# Reshaping a Minibinder for a Deoxycytidylate Deaminase

Our target is a probable deoxycytidylate deaminase from Decapoda, and the sequence shown may be just one domain of it. The site is a largely hydrophobic stretch of strands, bordered by loops, with positively charged side chains at its edge.

Target sequence: MRSKDPCSQVGACIVNMEKKIVGIGYNGMPRDCSDNDLPWNKQSEDCLQTKYMYVCHAEMNAILNKNCTDLCGCTIYVALFPCNGCAKLIIQAGIKQVIFYSDKHSHKPETIASKRLMDMAQVKYR

Starting binder, 64 residues: QSEREIMGRLSPTAAAVALSIDDLYREEGARAIIRGLRRLARMASARDRRVLRELIRHVRREAQ

Co-folded model of the target and the binder:
Amino acid sequence: MRSKDPCSQVGACIVNMEKKIVGIGYNGMPRDCSDNDLPWNKQSEDCLQTKYMYVCHAEMNAILNKNCTDLCGCTIYVALFPCNGCAKLIIQAGIKQVIFYSDKHSHKPETIASKRLMDMAQVKYR
Amino acid sequence: QSEREIMGRLSPTAAAVALSIDDLYREEGARAIIRGLRRLARMASARDRRVLRELIRHVRREAQ
Repeated sequence: MRSKDPCSQVGACIVNMEKKIVGIGYNGMPRDCSDNDLPWNKQSEDCLQTKYMYVCHAEMNAILNKNCTDLCGCTIYVALFPCNGCAKLIIQAGIKQVIFYSDKHSHKPETIASKRLMDMAQVKYR
Repeated sequence: QSEREIMGRLSPTAAAVALSIDDLYREEGARAIIRGLRRLARMASARDRRVLRELIRHVRREAQ
């Protein structure tokens, strides 16, 4: 395992209807925010000292780094089922299908809410 | 070892791309999937390339 936080290494790629990759992303701190200046802790009594307050998820980075004008009708492939925050981004981007490798956090409220949002928005996931 | 288990040993980005290749070319068959995985392997790190070669062998075996 990597020493810096291997569990935050999540990947995403967005593919258009022509089967071309139009966006790629992985978890990382925001542009111009140094990894050295932000916390690495997964757990803390002070939530501001956890990495989860600062990290950009792979889905967000793939959507924001797209090389086309819009993502309507696209499919996003993710290593880990999207959290509720990423589901909002996926829906607002016009992505209509999510294909995931792992749903290991299916019991967590963030994942349950993610599925509720995608169901309501008619975003397919498999 | 299953296809899913092999994919789990790839880096996160390589796994996402491999998943897309497997899904997009499923109806075209194993040859198309292998072609895509070989293209990915050419761009991958040495570690991911080794895992992708194993994945290619698995796809080929399952097609027989």

The binder lays its second helix across the strands, meeting target residues that include A12, C13, Y77 and I99, while its first helix reaches the target's loop residue Y101. Every structure and binding effect here is predicted by computation, and none is measured in a laboratory. Each candidate makes one substitution in the current lead, the best design so far, which at first is the starting binder.

## Candidate 1: T13->F

Binder T13, in helix 2, only brushes target G11, I24, G25 and Y26. Does T13->F give a better binder, a worse one, or an equivalent?

Result: A worse binder is predicted. No reliable pose emerges, so we can only suppose that the ring is too bulky to lie against these strands.

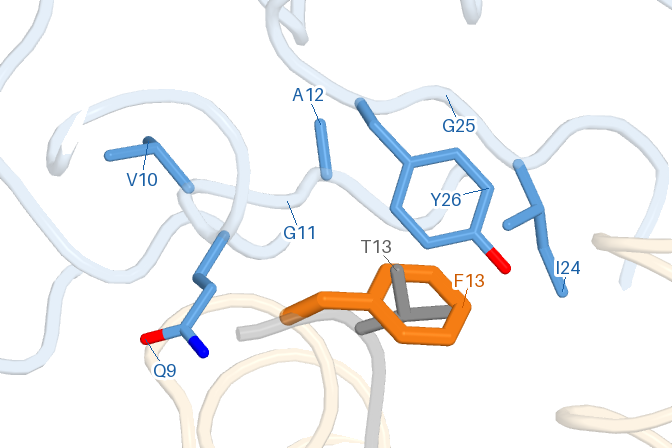
T13->F near target G11, I24, G25 and Y26, with the old side chain gray, the new one orange and target residues blue. These views use one predicted model apiece and draw its polar contacts as dashes; only those that persist from model to model count as bonds in the text.

## Candidate 2: L19->M

Binder L19, in helix 2, nestles among target Y77, I99, F100 and Y101. Is L19->M predicted to strengthen or weaken binding?

Result: Predicted to weaken it, and the binder's placement becomes uncertain. Both side chains are hydrophobic, but branched leucine may fit this aromatic cluster better than flexible methionine.

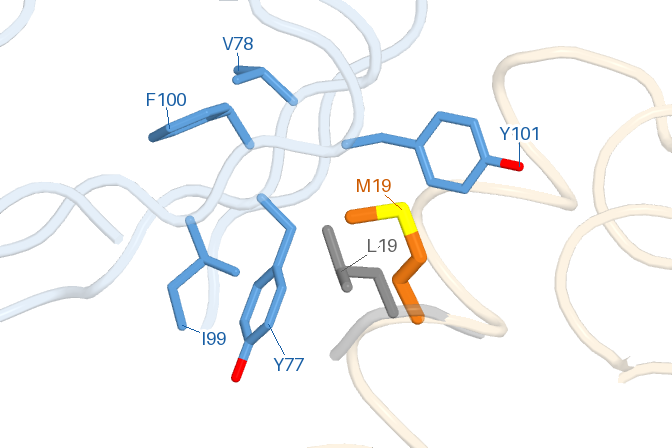
L19->M among target Y77, I99, F100 and Y101.

## Candidate 3: D23->W

Binder D23, in helix 2, rests against target Y77, hydrogen-bonds to it, and forms a salt bridge with target R126. Is D23->W bad news for binding?

Result: Yes, the prediction is bad news. The model settles on no clear arrangement, perhaps because tryptophan adds bulk while removing the charge that pairs with the arginine.

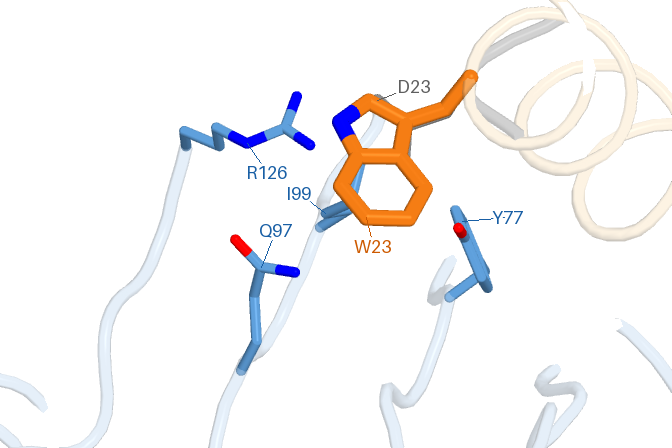
D23->W laid onto the earlier pose, beside target Y77, I99 and R126.

## Candidate 4: P12->T

Binder P12 begins helix 2, lying against target Q9 and V10. Is P12->T likely to harm binding?

Result: Yes, harm is predicted. With no dependable pose the cause stays open, though threonine's branching close to the backbone may be awkward here.

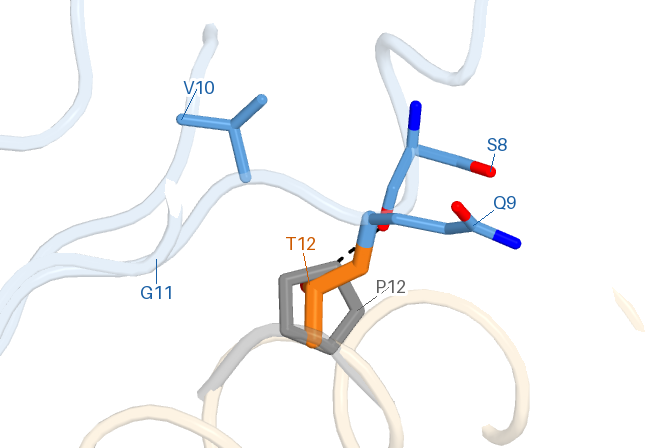
P12->T beside target Q9 and V10.

## Candidate 5: R26->W

Binder R26, in helix 2, holds its positive charge near that of target R126. How does R26->W compare with the current lead?

Result: It probably underperforms the lead, and it cannot be placed with confidence. Removing a repulsion sounds helpful, so the contacts do not explain this outcome.

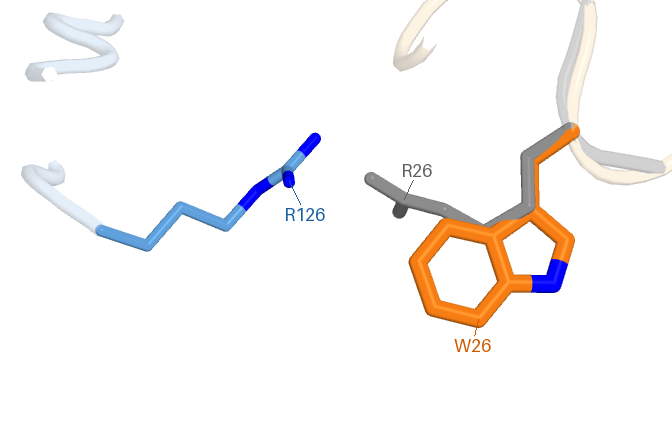
R26->W laid onto the earlier pose, near target R126.

## Candidate 6: E28->Q

Binder E28, in helix 2, forms a salt bridge with target K19. After E28->Q, which keeps the shape and drops the charge, how well does the binder bind?

Result: About as well as before, by prediction, although the pose is uncertain. The salt bridge may contribute little. The starting binder remains the current lead.

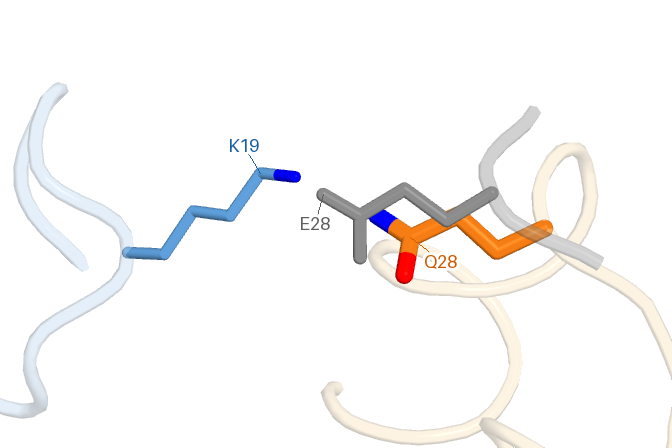
E28->Q beside target K19.

## Candidate 7: R4->H

Binder R4, in helix 1, leans on target Y101 and hydrogen-bonds to its backbone. Is the R4->H binder better, worse, or equivalent?

Result: A better binder is predicted, and it becomes the current lead. H4 keeps both interactions and adds a hydrogen bond from its own backbone to target Y101, while binder M7 now settles against that tyrosine. The shorter side chain may let helix 1 sit more snugly.

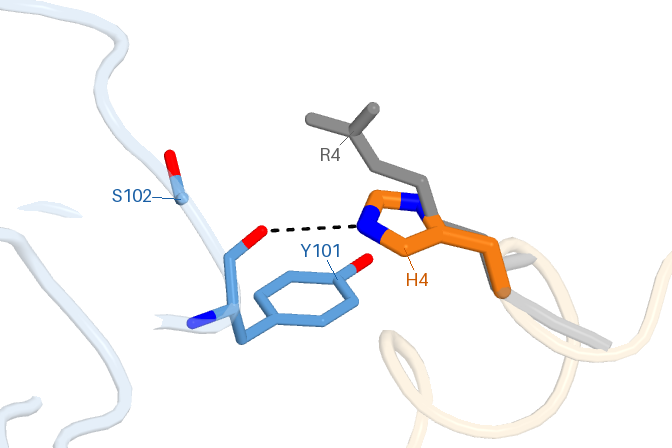
R4->H beside target Y101 and S102.

## Candidate 8: A15->L

Binder A15, in helix 2, has no lasting contact with the target. Should we expect A15->L to strengthen or weaken binding?

Result: It is predicted to strengthen binding greatly, and L15 joins H4 in the current lead. The leucine reaches target A79 and Y101, probably filling a hydrophobic space that alanine leaves empty.

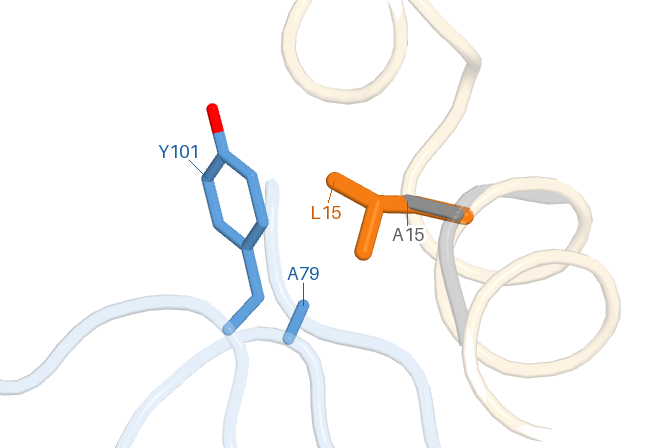
A15->L beside target A79 and Y101.

## Candidate 9: A16->L

Next door in helix 2, binder A16 sits against target A12. Is the same enlargement, A16->L, bad news for binding?

Result: Yes, the prediction is very bad news, with no trustworthy pose. Alanine already touches the strand, so a larger side chain probably pushes the helix away.

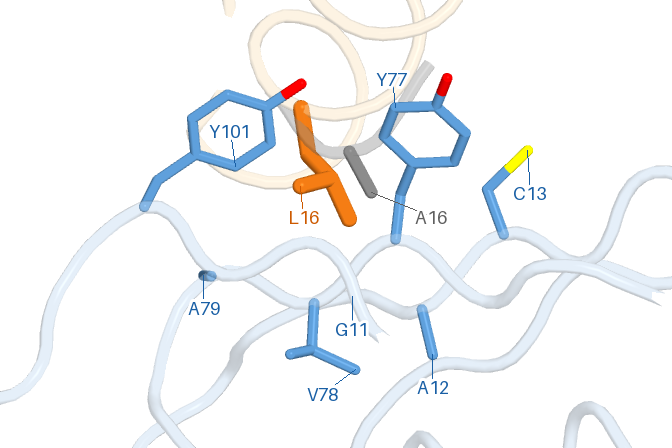
A16->L among target A12, C13, Y77 and A79.

## Candidate 10: H4->I

Binder H4, in helix 1, contacts target Y101 and hydrogen-bonds to it through both side chain and backbone. Is H4->I likely to be harmful?

Result: Yes, weaker binding is expected, so H4 stays. Isoleucine retains the packing and the bond from its own backbone. Its side chain cannot hydrogen-bond to the backbone of target Y101, which plausibly accounts for the loss.

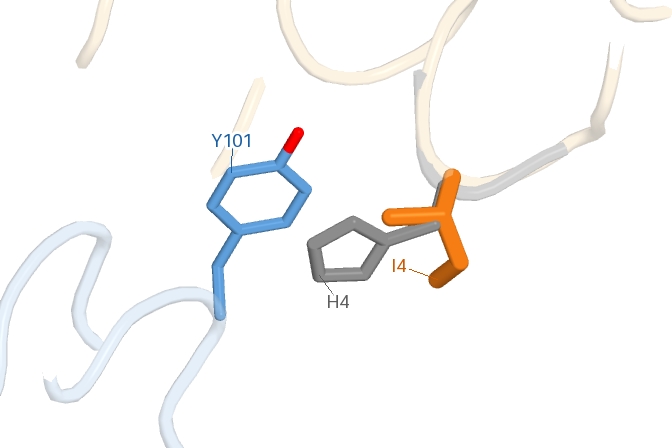
H4->I beside target Y101.

## Candidate 11: L24->M

Binder L24, in helix 2, lies against target V15 and K19. How does L24->M measure up to the current lead?

Result: It probably matches the lead, which keeps L24. Methionine touches the same residues and adds a hydrogen bond from its backbone to target K19. This spot seems to accept either hydrophobic shape.

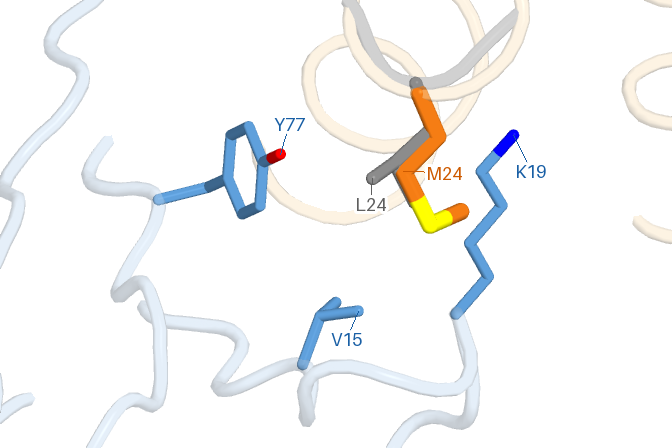
L24->M near target V15, K19 and Y77.

## Candidate 12: Y25->D

Binder Y25, in helix 2, rests on the positively charged target K19. After Y25->D, how well does the binder bind?

Result: Far less well, the model predicts, and its position is unresolved. The tyrosine ring may cover the lysine's hydrocarbon stem, a job that a short acid cannot do despite its complementary charge.

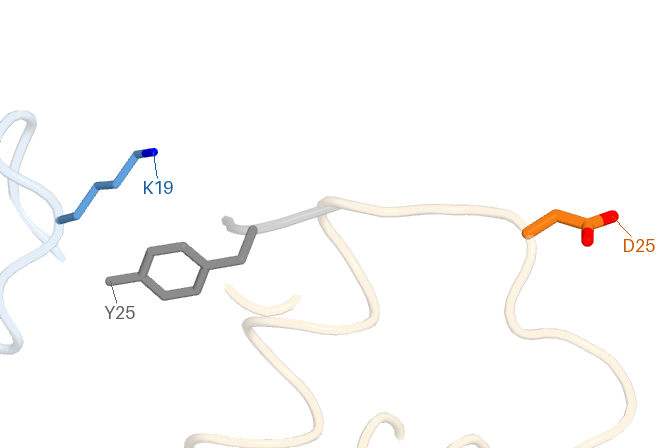
Y25->D laid onto the earlier pose, beside target K19.

## Candidate 13: A16->F

Binder A16 presents its methyl group from helix 2 to target A12. With the flat ring of A16->F, is the binder better, worse, or equivalent?

Result: A much worse binder is predicted, without a convincing pose. Leucine and phenylalanine both fare badly here, which suggests a lack of room.

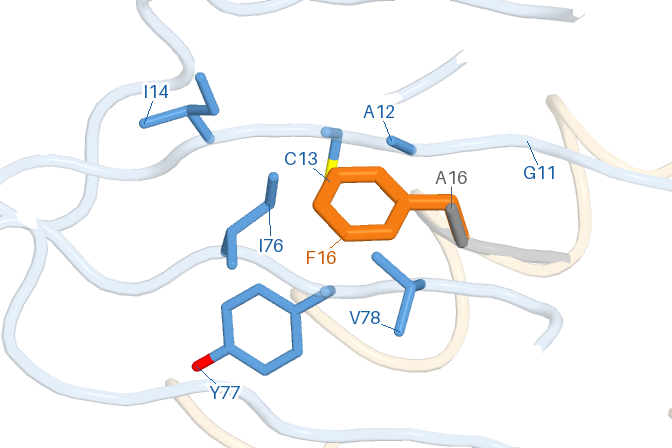
A16->F laid onto the earlier pose, among target G11, A12, C13 and Y77.

## Candidate 14: P12->G

Binder P12 touches target Q9 and V10 from the start of helix 2. Is P12->G, which removes the side chain, predicted to strengthen or weaken binding?

Result: Predicted to strengthen it, so G12 joins H4 and L15 in the current lead. Glycine only grazes target Q9, V10 and G11, but binder T13 now presses against target I24 and Y26. Unlike threonine, glycine may be small or flexible enough to let this end of the helix settle closer.

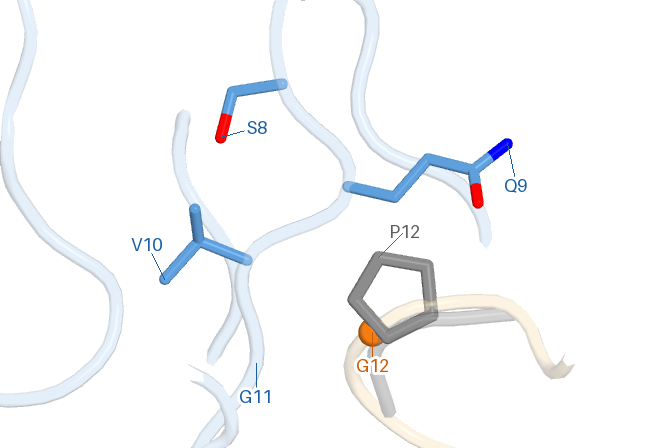
P12->G beside target Q9, V10 and G11.

## Candidate 15: S11->N

Binder S11, in the loop before helix 2, makes glancing contact with target Q9. Is S11->N bad news for binding?

Result: Yes, predicted binding falls sharply. N11 finds no steady partner, and the binder shifts. Its T13 gains a hydrogen bond to the backbone of target G25, but its H4 and G8 lose their backbone hydrogen bonds to target Y101, and H4 loses its packing too. Serine may support a loop shape that keeps helix 1 in place.

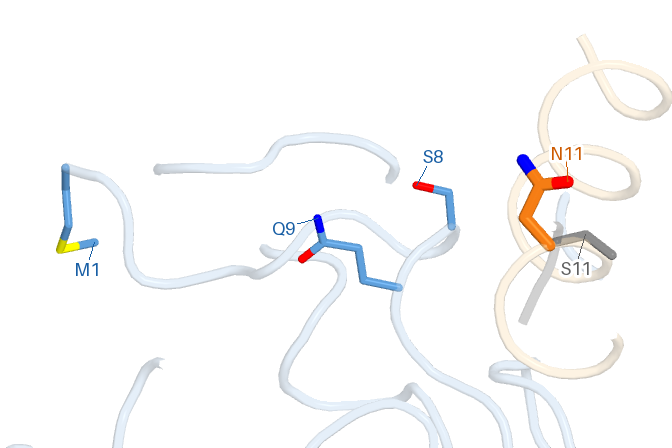
S11->N near target M1, S8 and Q9.

## Candidate 16: M7->S

Binder M7, in helix 1, lies against target Y101. Is M7->S likely to harm binding?

Result: Yes, severe harm is predicted. S7 makes no lasting contact, and the binder moves, losing the same H4 and G8 interactions as with S11->N. Binder R9 now meets target Y26, binder A16 meets target Y77, and binder T13 hydrogen-bonds to the backbone of target G25. These gains apparently cannot replace methionine's help in anchoring helix 1.

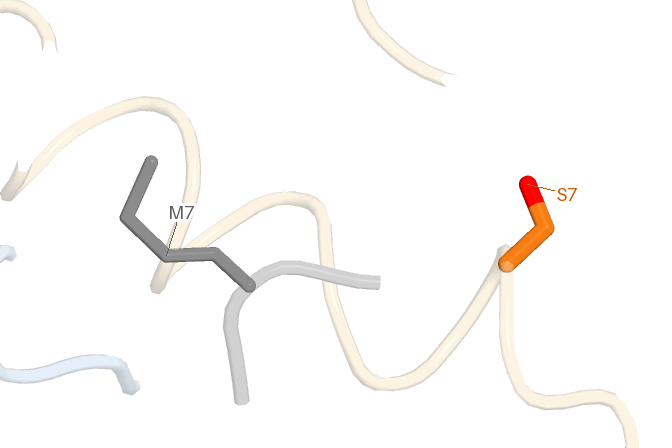
M7->S with the old binder laid onto the new pose and no target residue close enough to draw.

## Candidate 17: V17->I

Binder V17, in helix 2, contacts target C13 and I21. How does V17->I compare with the current lead?

Result: It probably matches the lead, so V17 stays. Isoleucine keeps both contacts. The salt bridge between binder E28 and target K19 disappears, again suggesting that it matters little.

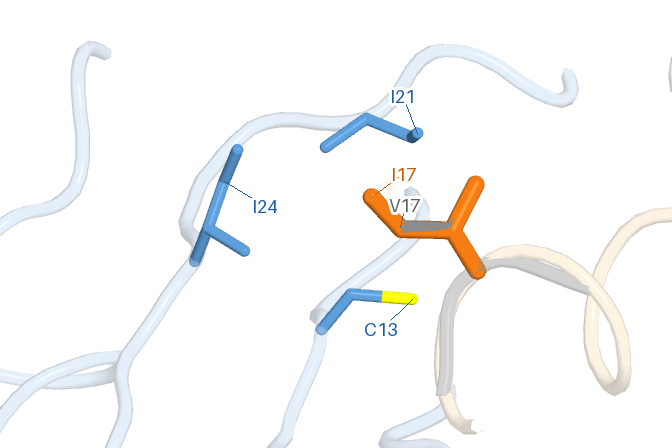
V17->I near target C13, I21 and I24.

## Candidate 18: D23->P

Binder D23, in helix 2, now touches target I99 as well as Y77, and retains its hydrogen bond to target Y77 and salt bridge with target R126. After D23->P, how well does the binder bind?

Result: Far less well, according to the prediction, and no secure pose is found. Like tryptophan, proline removes the carboxylate, and it may also distort the helix.

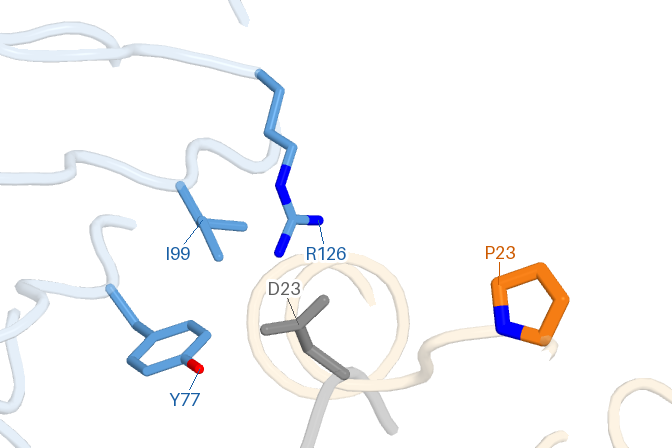
D23->P laid onto the earlier pose, beside target Y77, I99 and R126.

## The final design

The best design overall carries R4->H, A15->L and P12->G. It is predicted to bind far better than the start, with a confidently modelled interface.

Final sequence: QSEHEIMGRLSGTALAVALSIDDLYREEGARAIIRGLRRLARMASARDRRVLRELIRHVRREAQ

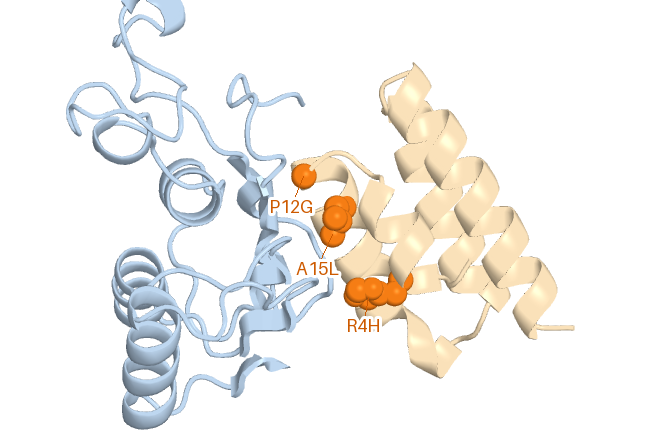
The whole final complex, with the target pale blue, the binder pale orange and the side chains that differ from the start as orange spheres.

## What does this target want from a binder?

The predictions favor surrounding target Y101 from two helices. Binder helix 1 supplies a hydrogen-bonding histidine at 4, a hydrophobic methionine at 7 and the backbone of G8. Helix 2 supplies leucines at 15 and 19, which between them also cover target A79, Y77, I99 and F100.

Where space appears tight, the predictions favor small binder residues: serine at 11, glycine at 12, threonine at 13 and especially alanine at 16. Farther along, they favor aspartate at 23 for target Y77 and R126, and tyrosine at 25 against target K19. Binder positions 17 and 24 tolerate the similar hydrophobic residues tried, and the charge at 28 seems optional.

In the binder, the predictions argue against bulk at 13 or 16, serine at 7, asparagine at 11, an acid at 25, and giving up the side-chain hydrogen bonds at 4 or 23. They also disfavor methionine at 19 and tryptophan at 26, so even a conservative swap or the removal of an apparent repulsion needs checking in its own surroundings.